# Side-chain changes in a minibinder against a Pasteurella surface-adhesin protein

The starting design is a 66-residue minibinder that rests its first and third helices and its N-terminal loop against a surface-adhesin protein from Pasteurella.

Target sequence: MKKWGFMMISMFGLVACNAPVPVEKPQPPEIVLTLPTLIESGFVRLEQNPNQFIDAQRVKKDPLNPNQVHFDVVENFEKAVYAYPEQPERYAKSLRQVYFVNCESHGLALVSATYHADFWGKGEASPTQIQHLSLAKHYMHSPHKILGQVICKGIYRN

Starting design: MYLSDIDESNPEEANRKLAEFAREILAENGVEVSLEEVEEVLKKLPGDSPLEKATKIVEYKIKEAQ

Folding the sequences together gives this model.
């Protein structure tokens, strides 16, 4: 017999008895990370703040649309991001975003974003899907038009 | 020109080709700069990939022109 069901039913009465303190989980500790001082091979810095890079080894043509190129932007975090819901003490050190650029218009679109346990978009990926407004705030700065022009002109033959 | 086609074994020719590539993008963005100036700045960049160097020099020159 699972007593948890009885406790849930009893909570209806208990909620009315006190000015309920919002039950927030204890905030996990803020962990300040030591950023790598050397740029990983194949990475190109995009921004100093946030610490964003392109992974030049992951630039590729879209197999269905040859005028479209996919490329990855990686951000290394200064502060740990708790991105593993079933492991609340576990944190990510980086985020890997996949963009595509249309090499005719130079339009950019974010395709996906994944938290990673290690810097440089490496290590175990979080199962957390990132497709909501908080992700948009993290990536309000799309890669510059310049990066799209360099990728399209230097990597994609058209 | 593909950036991957730049032959790093001839560093002066490789630098000139990268400068020509960057200058074309600068012109597309309305920034007029001599090839010689682009070459000189590229020579001083640390030993990064052609992609990184091209991106850095174009961004730098656009910001400088603003």
């Amino acid at each position: 017999m699972k007593k948890w069901g009885f406790m849930m039913i009893s909570m209806f009465g208990l909620v009315a008895c006190n000015a309920p303190v919002p039950v927030e989980k204890p905030q996990p500790p803020e962990i300040v990370l030591t950023l790598p001082t050397l740029i990983e091979s194949g990475f190109v810095r995009l921004e100093q703040n946030p610490n964003q890079f392109i992974d030049a080894q992951r630039v590729k043509k879209d197999p269905l649309n040859p005028n479209q190129v996919h490329f990855d932007v990686v951000e290394n975090f200064e502060k740990a991001v708790y991105a593993y819901p079933e492991q609340p003490e576990r944190y990510a050190k980086s985020l890997r975003q996949v963009y595509f650029v249309n090499c005719e218009s130079h339009g950019l679109a974010l395709v996906s974003a994944t938290y990673h346990a290690d810097f440089w978009g490496k290590g175990e990926a979080s199962p957390t899907q990132i497709q909501h407004l908080s992700l948009a705030k993290h990536y309000m700065h799309s890669p510059h038009k310049i990066l799209g022009q360099v990728i399209c002109k230097g990597i994609y033959r058209n | 020109m593909y950036l991957s086609d730049i032959d790093e074994s001839n560093p002066e020719e490789a630098n000139r080709k990268l400068a020509e590539f960057a200058r074309e993008i600068l012109a597309e963005n309305g920034v007029e700069v001599s090839l010689e100036e682009v070459e000189e700045v590229l020579k001083k960049l640390p030993g990064d990939s052609p992609l990184e160097k091209a991106t850095k020099i174009v961004e730098y020159k656009i910001k400088e022109a603003q």

Most contacts fall on a target helix spanning Lys145 to Ile155. Binder helix 1 meets it through Phe21, Ile25, Glu28 and Asn29, and the binder's Leu3 forms a backbone hydrogen bond with target Gly154. On binder helix 3, Val58, Glu59 and Ile62 gather around target Ile146, while Leu51 reaches the target's strands. All structures and binding effects here are computed, not measured, and may be mistaken.

Each design is compared with the template, meaning the best design so far.

## p.Tyr2Arg and p.Leu51Tyr

Binder Tyr2 lies against target Ile155 and Arg157, and Leu51 against target Val44, Ile54 and Val150. The variant is predicted to bind more loosely than the template and is dropped. It cannot be placed reliably on the target. Tyrosine may be too large or polar for that aliphatic patch, but either change could be responsible.

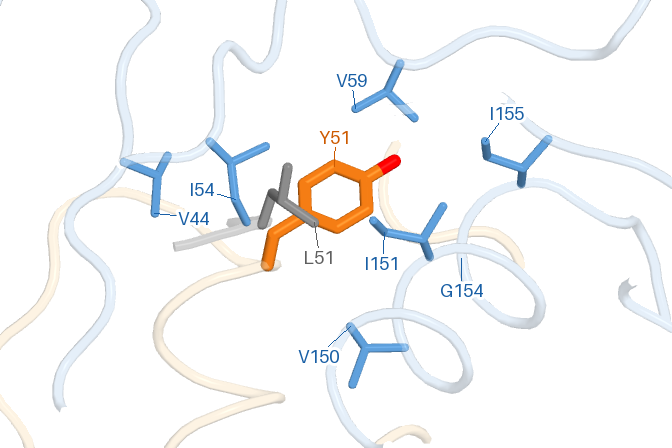
The p.Leu51Tyr change near target Val44, Ile54 and Val150, with the old side chain gray, the new one orange and target residues blue. In every panel, a dashed line is a polar contact in that particular model; some don't hold up in repeat predictions, and the text doesn't count them.

## p.Glu28Tyr

Binder Glu28 forms a salt bridge with target Lys153. With tyrosine in place, predicted binding falls, so glutamate stays. The docking becomes uncertain, plausibly because a neutral ring cannot replace the charge pair.

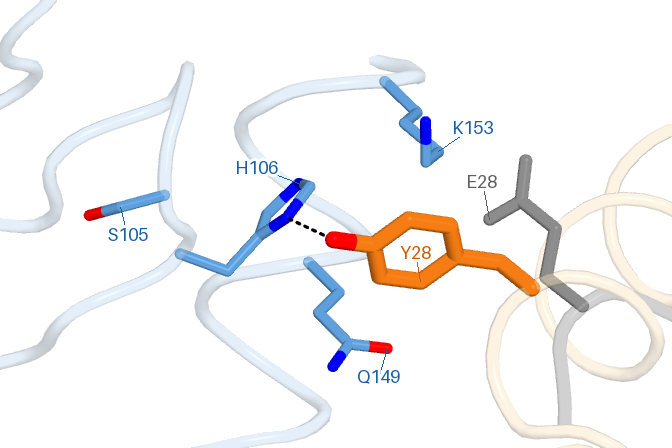
The p.Glu28Tyr change beside target Gln149 and Lys153.

## p.Glu52Lys and p.Lys53Leu

On binder helix 3, Glu52 only grazes target Arg45, and Lys53 has no lasting contact. As a variant of the template, this design is a weaker predicted binder and is set aside. No dependable pose emerges. Lysine near target Arg45 could be repelled, although the changes are not tested separately.

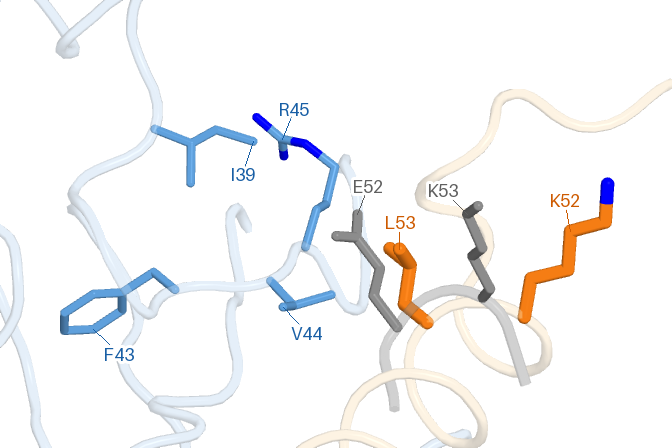
The p.Glu52Lys and p.Lys53Leu changes with target Phe43, Val44 and Arg45.

## p.Ile25Val and p.Glu28Phe

Binder Ile25 touches target Gln149, Val150 and Lys153, the last also the partner of binder Glu28. The predicted verdict is a severely impaired binder, and the template stands. Its placement is unresolved; trimming a hydrophobic side chain while removing a salt bridge may loosen helix 1.

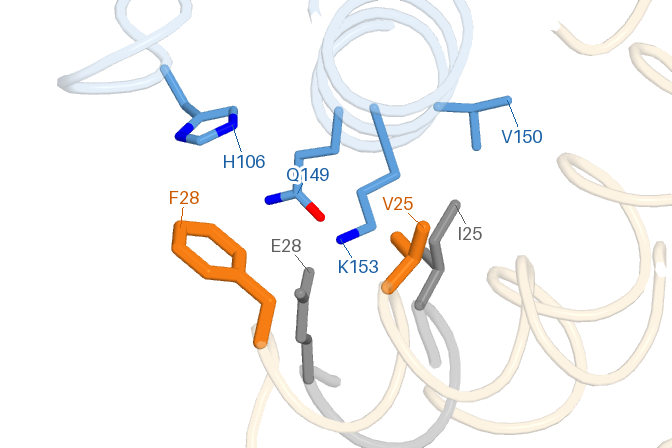
The p.Ile25Val and p.Glu28Phe changes with target Gln149, Val150 and Lys153.

## p.Tyr2Gln and p.Val58Met

Binder Tyr2 contacts target Ile155 and Arg157, while Val58 meets target Ile146. Binding is expected to be far looser than the template's, and neither change is kept. Without a trustworthy pose, the lost ring and crowding by the longer methionine remain only possible explanations.

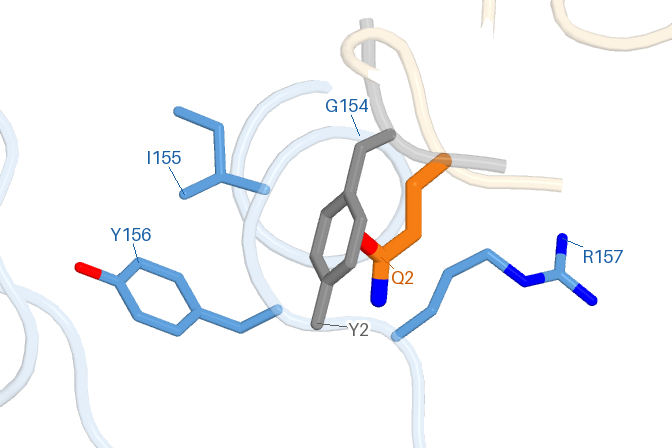
The p.Tyr2Gln change near target Ile155 and Arg157.

## p.Met1Gln and p.Glu59Leu

Binder Met1 brushes target Lys153 and Gly154, and Glu59 leans on target Ile146. With both changes in place, predicted binding rises sharply, and this design becomes the template.

The pose shifts. Gln1 forms backbone hydrogen bonds with target Gly154 and Ile155, and Leu59 nestles among target Leu46, Pro143 and Ile146. Binder Tyr2 gains a backbone bond to target Gly154 but leaves Arg157, binder Leu51 trades target Val44 for Val59, and binder Val58 leaves target Ile146. Leucine plausibly suits its nonpolar surroundings, but neither change can be credited alone.

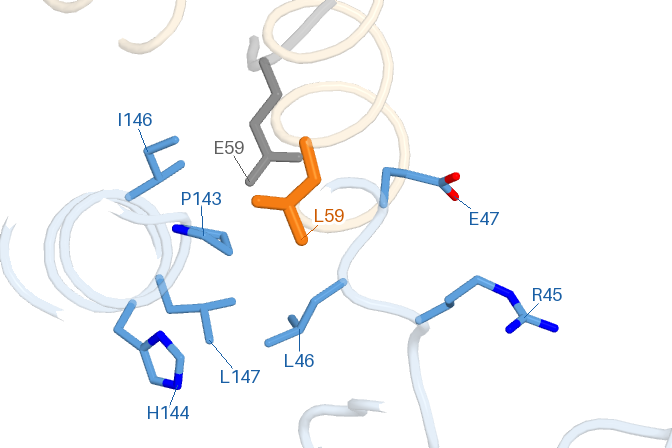
The p.Glu59Leu change among target Leu46, Pro143 and Ile146.

## p.Glu52Gln and p.Lys63Thr

Binder Glu52 now rests on target Val44 and Ala56, and Lys63 on target Glu47 and Gln48. Relative to the template, this is a much weaker predicted binder and is discarded. Gln52 touches target Gly42 and Val44 and hydrogen-bonds to the Phe43 backbone, while Thr63 scarcely reaches lysine's former partners. Losing a long, positive side chain beside target Glu47 may outweigh the new bond.

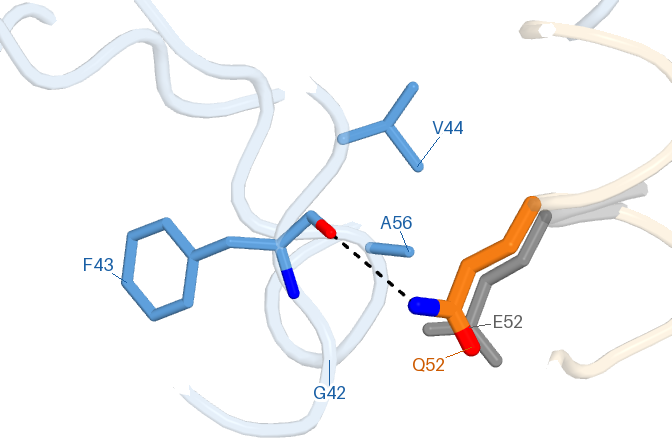
The p.Glu52Gln change with target Gly42, Phe43, Val44 and Ala56.

## p.Leu59Phe

Binder Leu59 sits among target Leu46, Pro143 and Ile146. The computed verdict is an impaired binder, so leucine remains. Phenylalanine keeps those neighbors and adds target Glu47 and Leu147, but binder Tyr2 loses its hold on target Gly154. The larger ring may nudge the binder enough to disturb distant contacts.

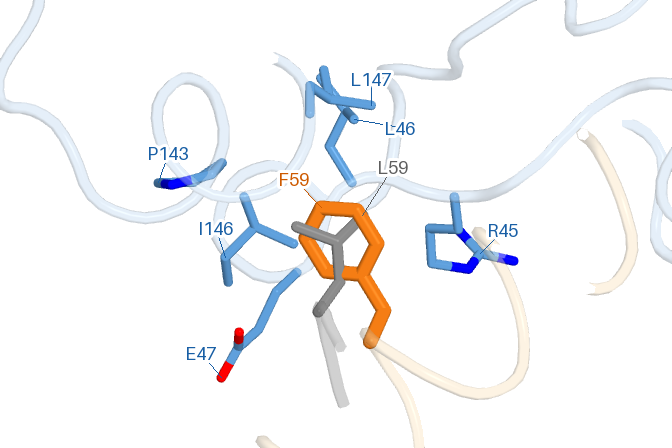
The p.Leu59Phe change among target Leu46, Glu47, Ile146 and Leu147.

## p.Phe21Tyr and p.Glu52Phe

Binder Phe21 covers target Val150, Lys153 and Gly154, and Glu52 meets target Val44 and Ala56. The variant is modelled as a far looser binder and is not retained. Its position is uncertain; either an added hydroxyl against the helix or a bulky ring against the strands could interfere.

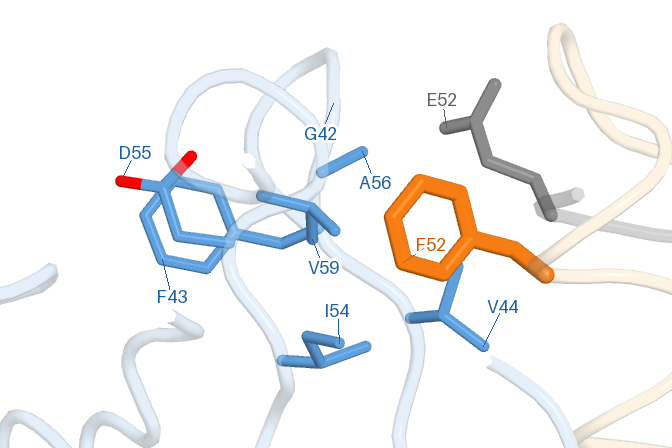
The p.Glu52Phe change near target Gly42, Val44 and Ala56.

## p.Gln66Tyr

The binder's last residue, Gln66, makes only glancing contact with target Gln48. With tyrosine in place, predicted binding stays about level, and the template is unchanged. Tyr66 and binder Ile62 both reach target His141, while binder Tyr2 gains target Tyr156 but loses its backbone bond to Gly154. These peripheral effects may cancel.

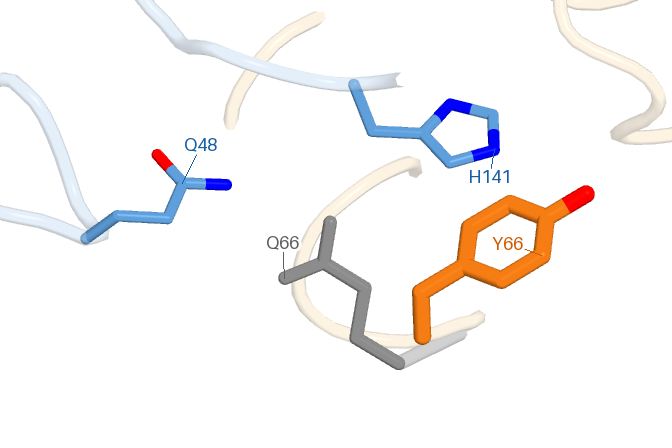
The p.Gln66Tyr change with target Gln48 and His141.

## p.Leu3Ala and p.Phe21Arg

Binder Leu3 touches and hydrogen-bonds to target Gly154, and Phe21 lies over target Val150, Lys153 and Gly154. As a variant of the template, this is a far weaker predicted binder and goes no further. No reliable complex results. Arginine probably substitutes poorly for a flat hydrophobic ring, and shortening Leu3 may add to the cost.

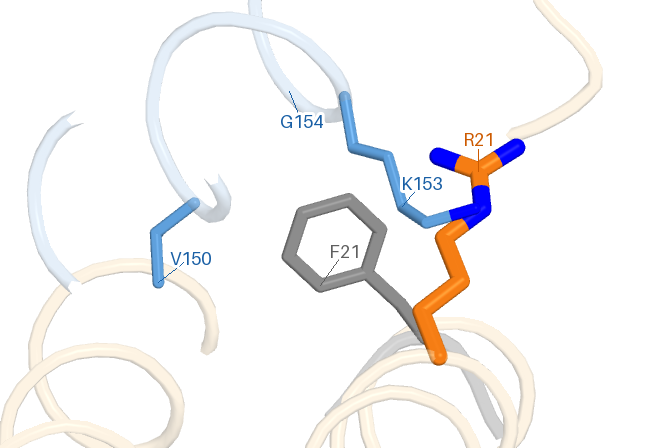
The p.Phe21Arg change, laid onto the earlier design's pose, with target Val150, Lys153 and Gly154.

## p.Thr55Leu

Thr55, on binder helix 3, contacts target Val44. The predicted verdict is an improved binder, which becomes the template. Leu55 spans target Val44, Ile54 and Val150, and binder Leu59 gains target Leu147, although binder Tyr2 releases target Gly154 and binder Glu52 leaves target Ala56. This single change likely helps by filling the hydrophobic groove between the target's strands and helix better than short, polar threonine.

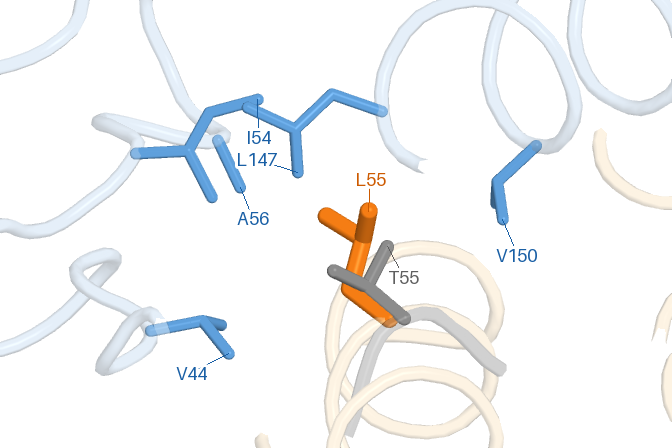
The p.Thr55Leu change among target Val44, Ile54 and Val150.

## p.Leu51Ile and p.Leu55Arg

Binder Leu51 touches target Val59, and Leu55 occupies the groove at target Val44, Ile54 and Val150. Binding is computed to be far looser, so both leucines stay. In a shifted pose, Ile51 meets target Val44 and Ile155. Arg55 lies along target Leu46 and Leu147, hydrogen-bonds to the Leu46 backbone and forms a salt bridge with Glu47. These polar gains apparently fail to repay the lost hydrophobic fit, though Ile51 may share the cost.

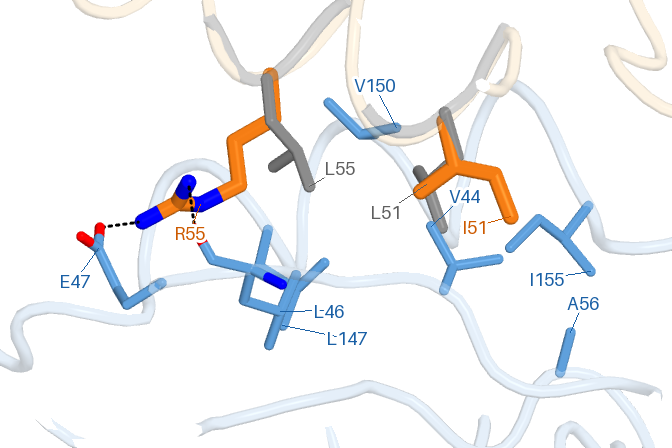
The p.Leu51Ile and p.Leu55Arg changes, with the old binder laid onto the new pose, near target Val44, Leu46, Glu47 and Ile155.

## p.Glu8Phe and p.Leu59Glu

Glu8, in a binder loop, has no persistent contact, while Leu59 touches target Ile146 and Leu147. With both changes in place, predicted binding holds roughly level, and the template is retained. Phe8 remains unengaged, and Glu59 touches target Leu46 and hydrogen-bonds to the Glu47 backbone. Binder Glu28 and Asn29 gain hydrogen bonds to target Gln149 and Lys145, respectively. Polar contacts may compensate, suggesting that position 59 does not require leucine in this template.

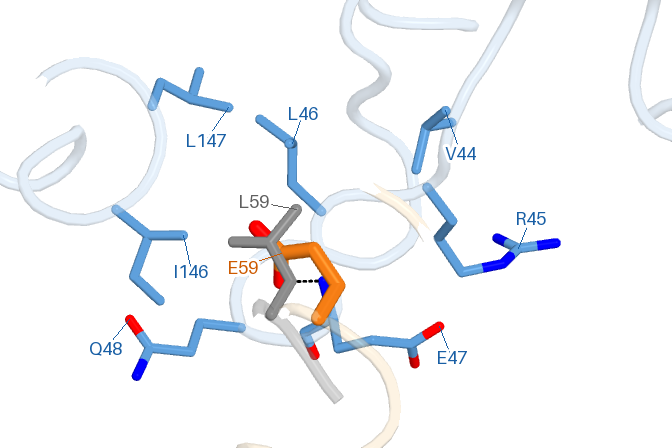
The p.Leu59Glu change near target Leu46, Glu47 and Ile146.

## p.Ala54Arg

Binder Ala54 lies just within reach of target Val150. Compared with the template, the arginine variant is a much weaker predicted binder and is dropped. It finds no well-defined placement, probably because a long, charged side chain lacks room beside this hydrophobic surface.

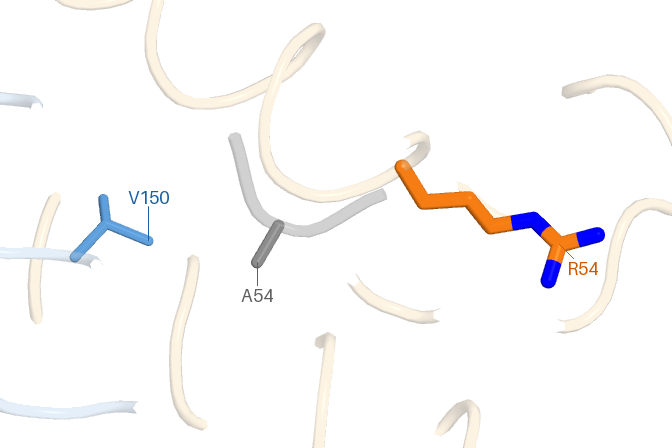
The p.Ala54Arg change, laid onto the earlier design's pose, beside target Val150.

## p.Gln1Arg and p.Phe21Trp

Binder Gln1 now only skims target Gly154 and Arg157, while Phe21 covers target Val150, Lys153 and Gly154. The modelled verdict is an impaired binder, and neither change advances. Arg1 grazes target Lys153, and Trp21 keeps phenylalanine's partners. The contacts do not explain the decline.

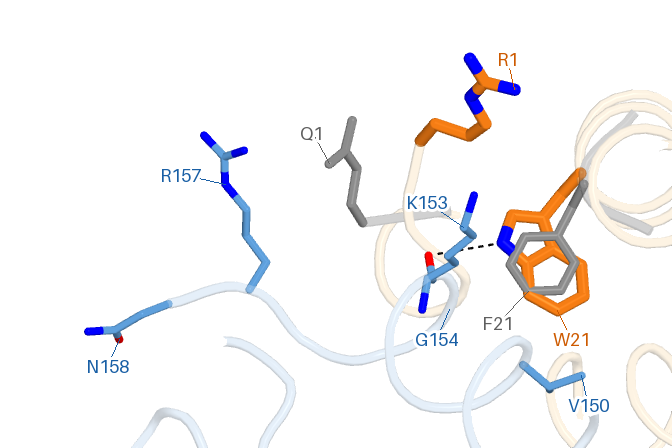
The p.Gln1Arg and p.Phe21Trp changes with target Val150, Lys153, Gly154 and Arg157.

## p.Phe21Arg and p.Glu28Asn

Binder Phe21 rests on target Val150, Lys153 and Gly154, whereas Glu28 has no stable partner in this template. The variant is predicted to bind far more loosely and is set aside. Its docking is unresolved, as with the earlier Arg21 design. Positive charge beside target Lys153 may be unfavorable, although arginine is never tested alone here.

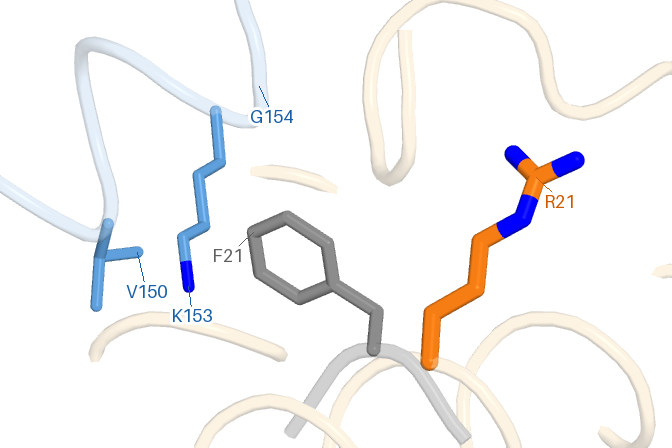
The p.Phe21Arg change against target Val150, Lys153 and Gly154.

## p.Ser4Asn and p.Lys63Arg

Binder Ser4 lightly touches target Gly154, and Lys63 lies along target Glu47 and Gln48. With both changes in place, predicted binding rises, and they are kept. Asn4 only brushes target Gly154 and Ile155, while Arg63 lies against target Arg45 and Glu47 and hydrogen-bonds to the Arg45 backbone. Among other adjustments, binder Glu28 gains a hydrogen bond to target Gln149, and binder Glu24 loses a salt bridge with target Lys153. Arginine's reach offers a plausible explanation, but its effect is not isolated.

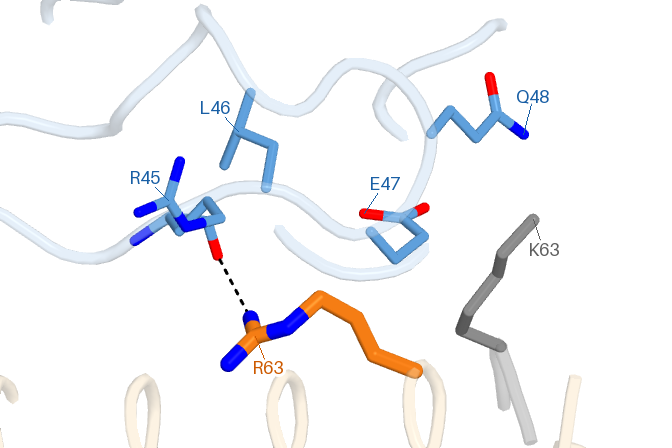
The p.Lys63Arg change with target Arg45, Leu46, Glu47 and Gln48.

## The resulting design

This last design is the best overall and is predicted to bind far better than the start, with a confidently modelled interface. It carries p.Met1Gln, p.Ser4Asn, p.Thr55Leu, p.Glu59Leu and p.Lys63Arg.

Final design: QYLNDIDESNPEEANRKLAEFAREILAENGVEVSLEEVEEVLKKLPGDSPLEKALKIVLYKIREAQ

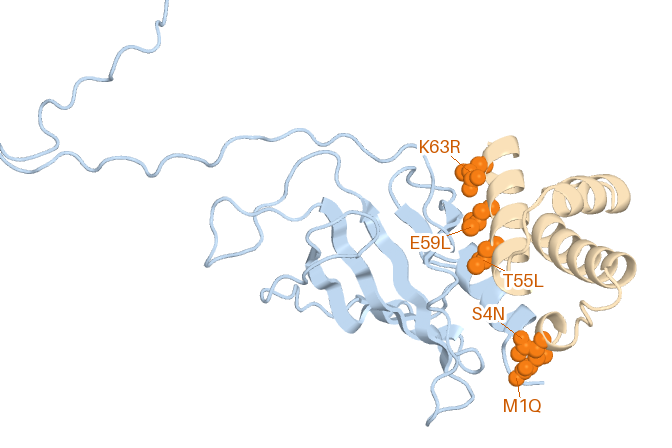
The whole final complex, with the target pale blue, the binder pale orange and side chains that differ from the start as orange spheres.

## What the target wants from a binder

The predictions favor medium-sized aliphatic side chains along binder helix 3. The clearest case is Leu55, bridging target Val44, Ile54 and Val150, flanked by binder Leu51, Val58, Leu59 and Ile62. Position 59 prefers leucine to phenylalanine but appears to tolerate glutamate when Leu55 is present. On helix 1, the favored designs keep Phe21 and Ile25 against the target helix.

Around this core, the predictions favor polar anchors: binder Glu28 at target Lys153 and Gln149, Asn29 at target Gln149, Glu52 at the target Gly42 backbone, and the Leu3 backbone at target Gly154. A long, basic side chain seems to suit binder position 63, near target Arg45 and Glu47.

They disfavor arginine at binder position 54 and tyrosine at 28. On the less direct evidence of paired changes, they also disfavor arginine at 55 and every replacement tried for Phe21, Leu51 or Glu52. Extra contacts or a new salt bridge do not improve predicted binding when they appear to disturb the fit of the rest of the interface.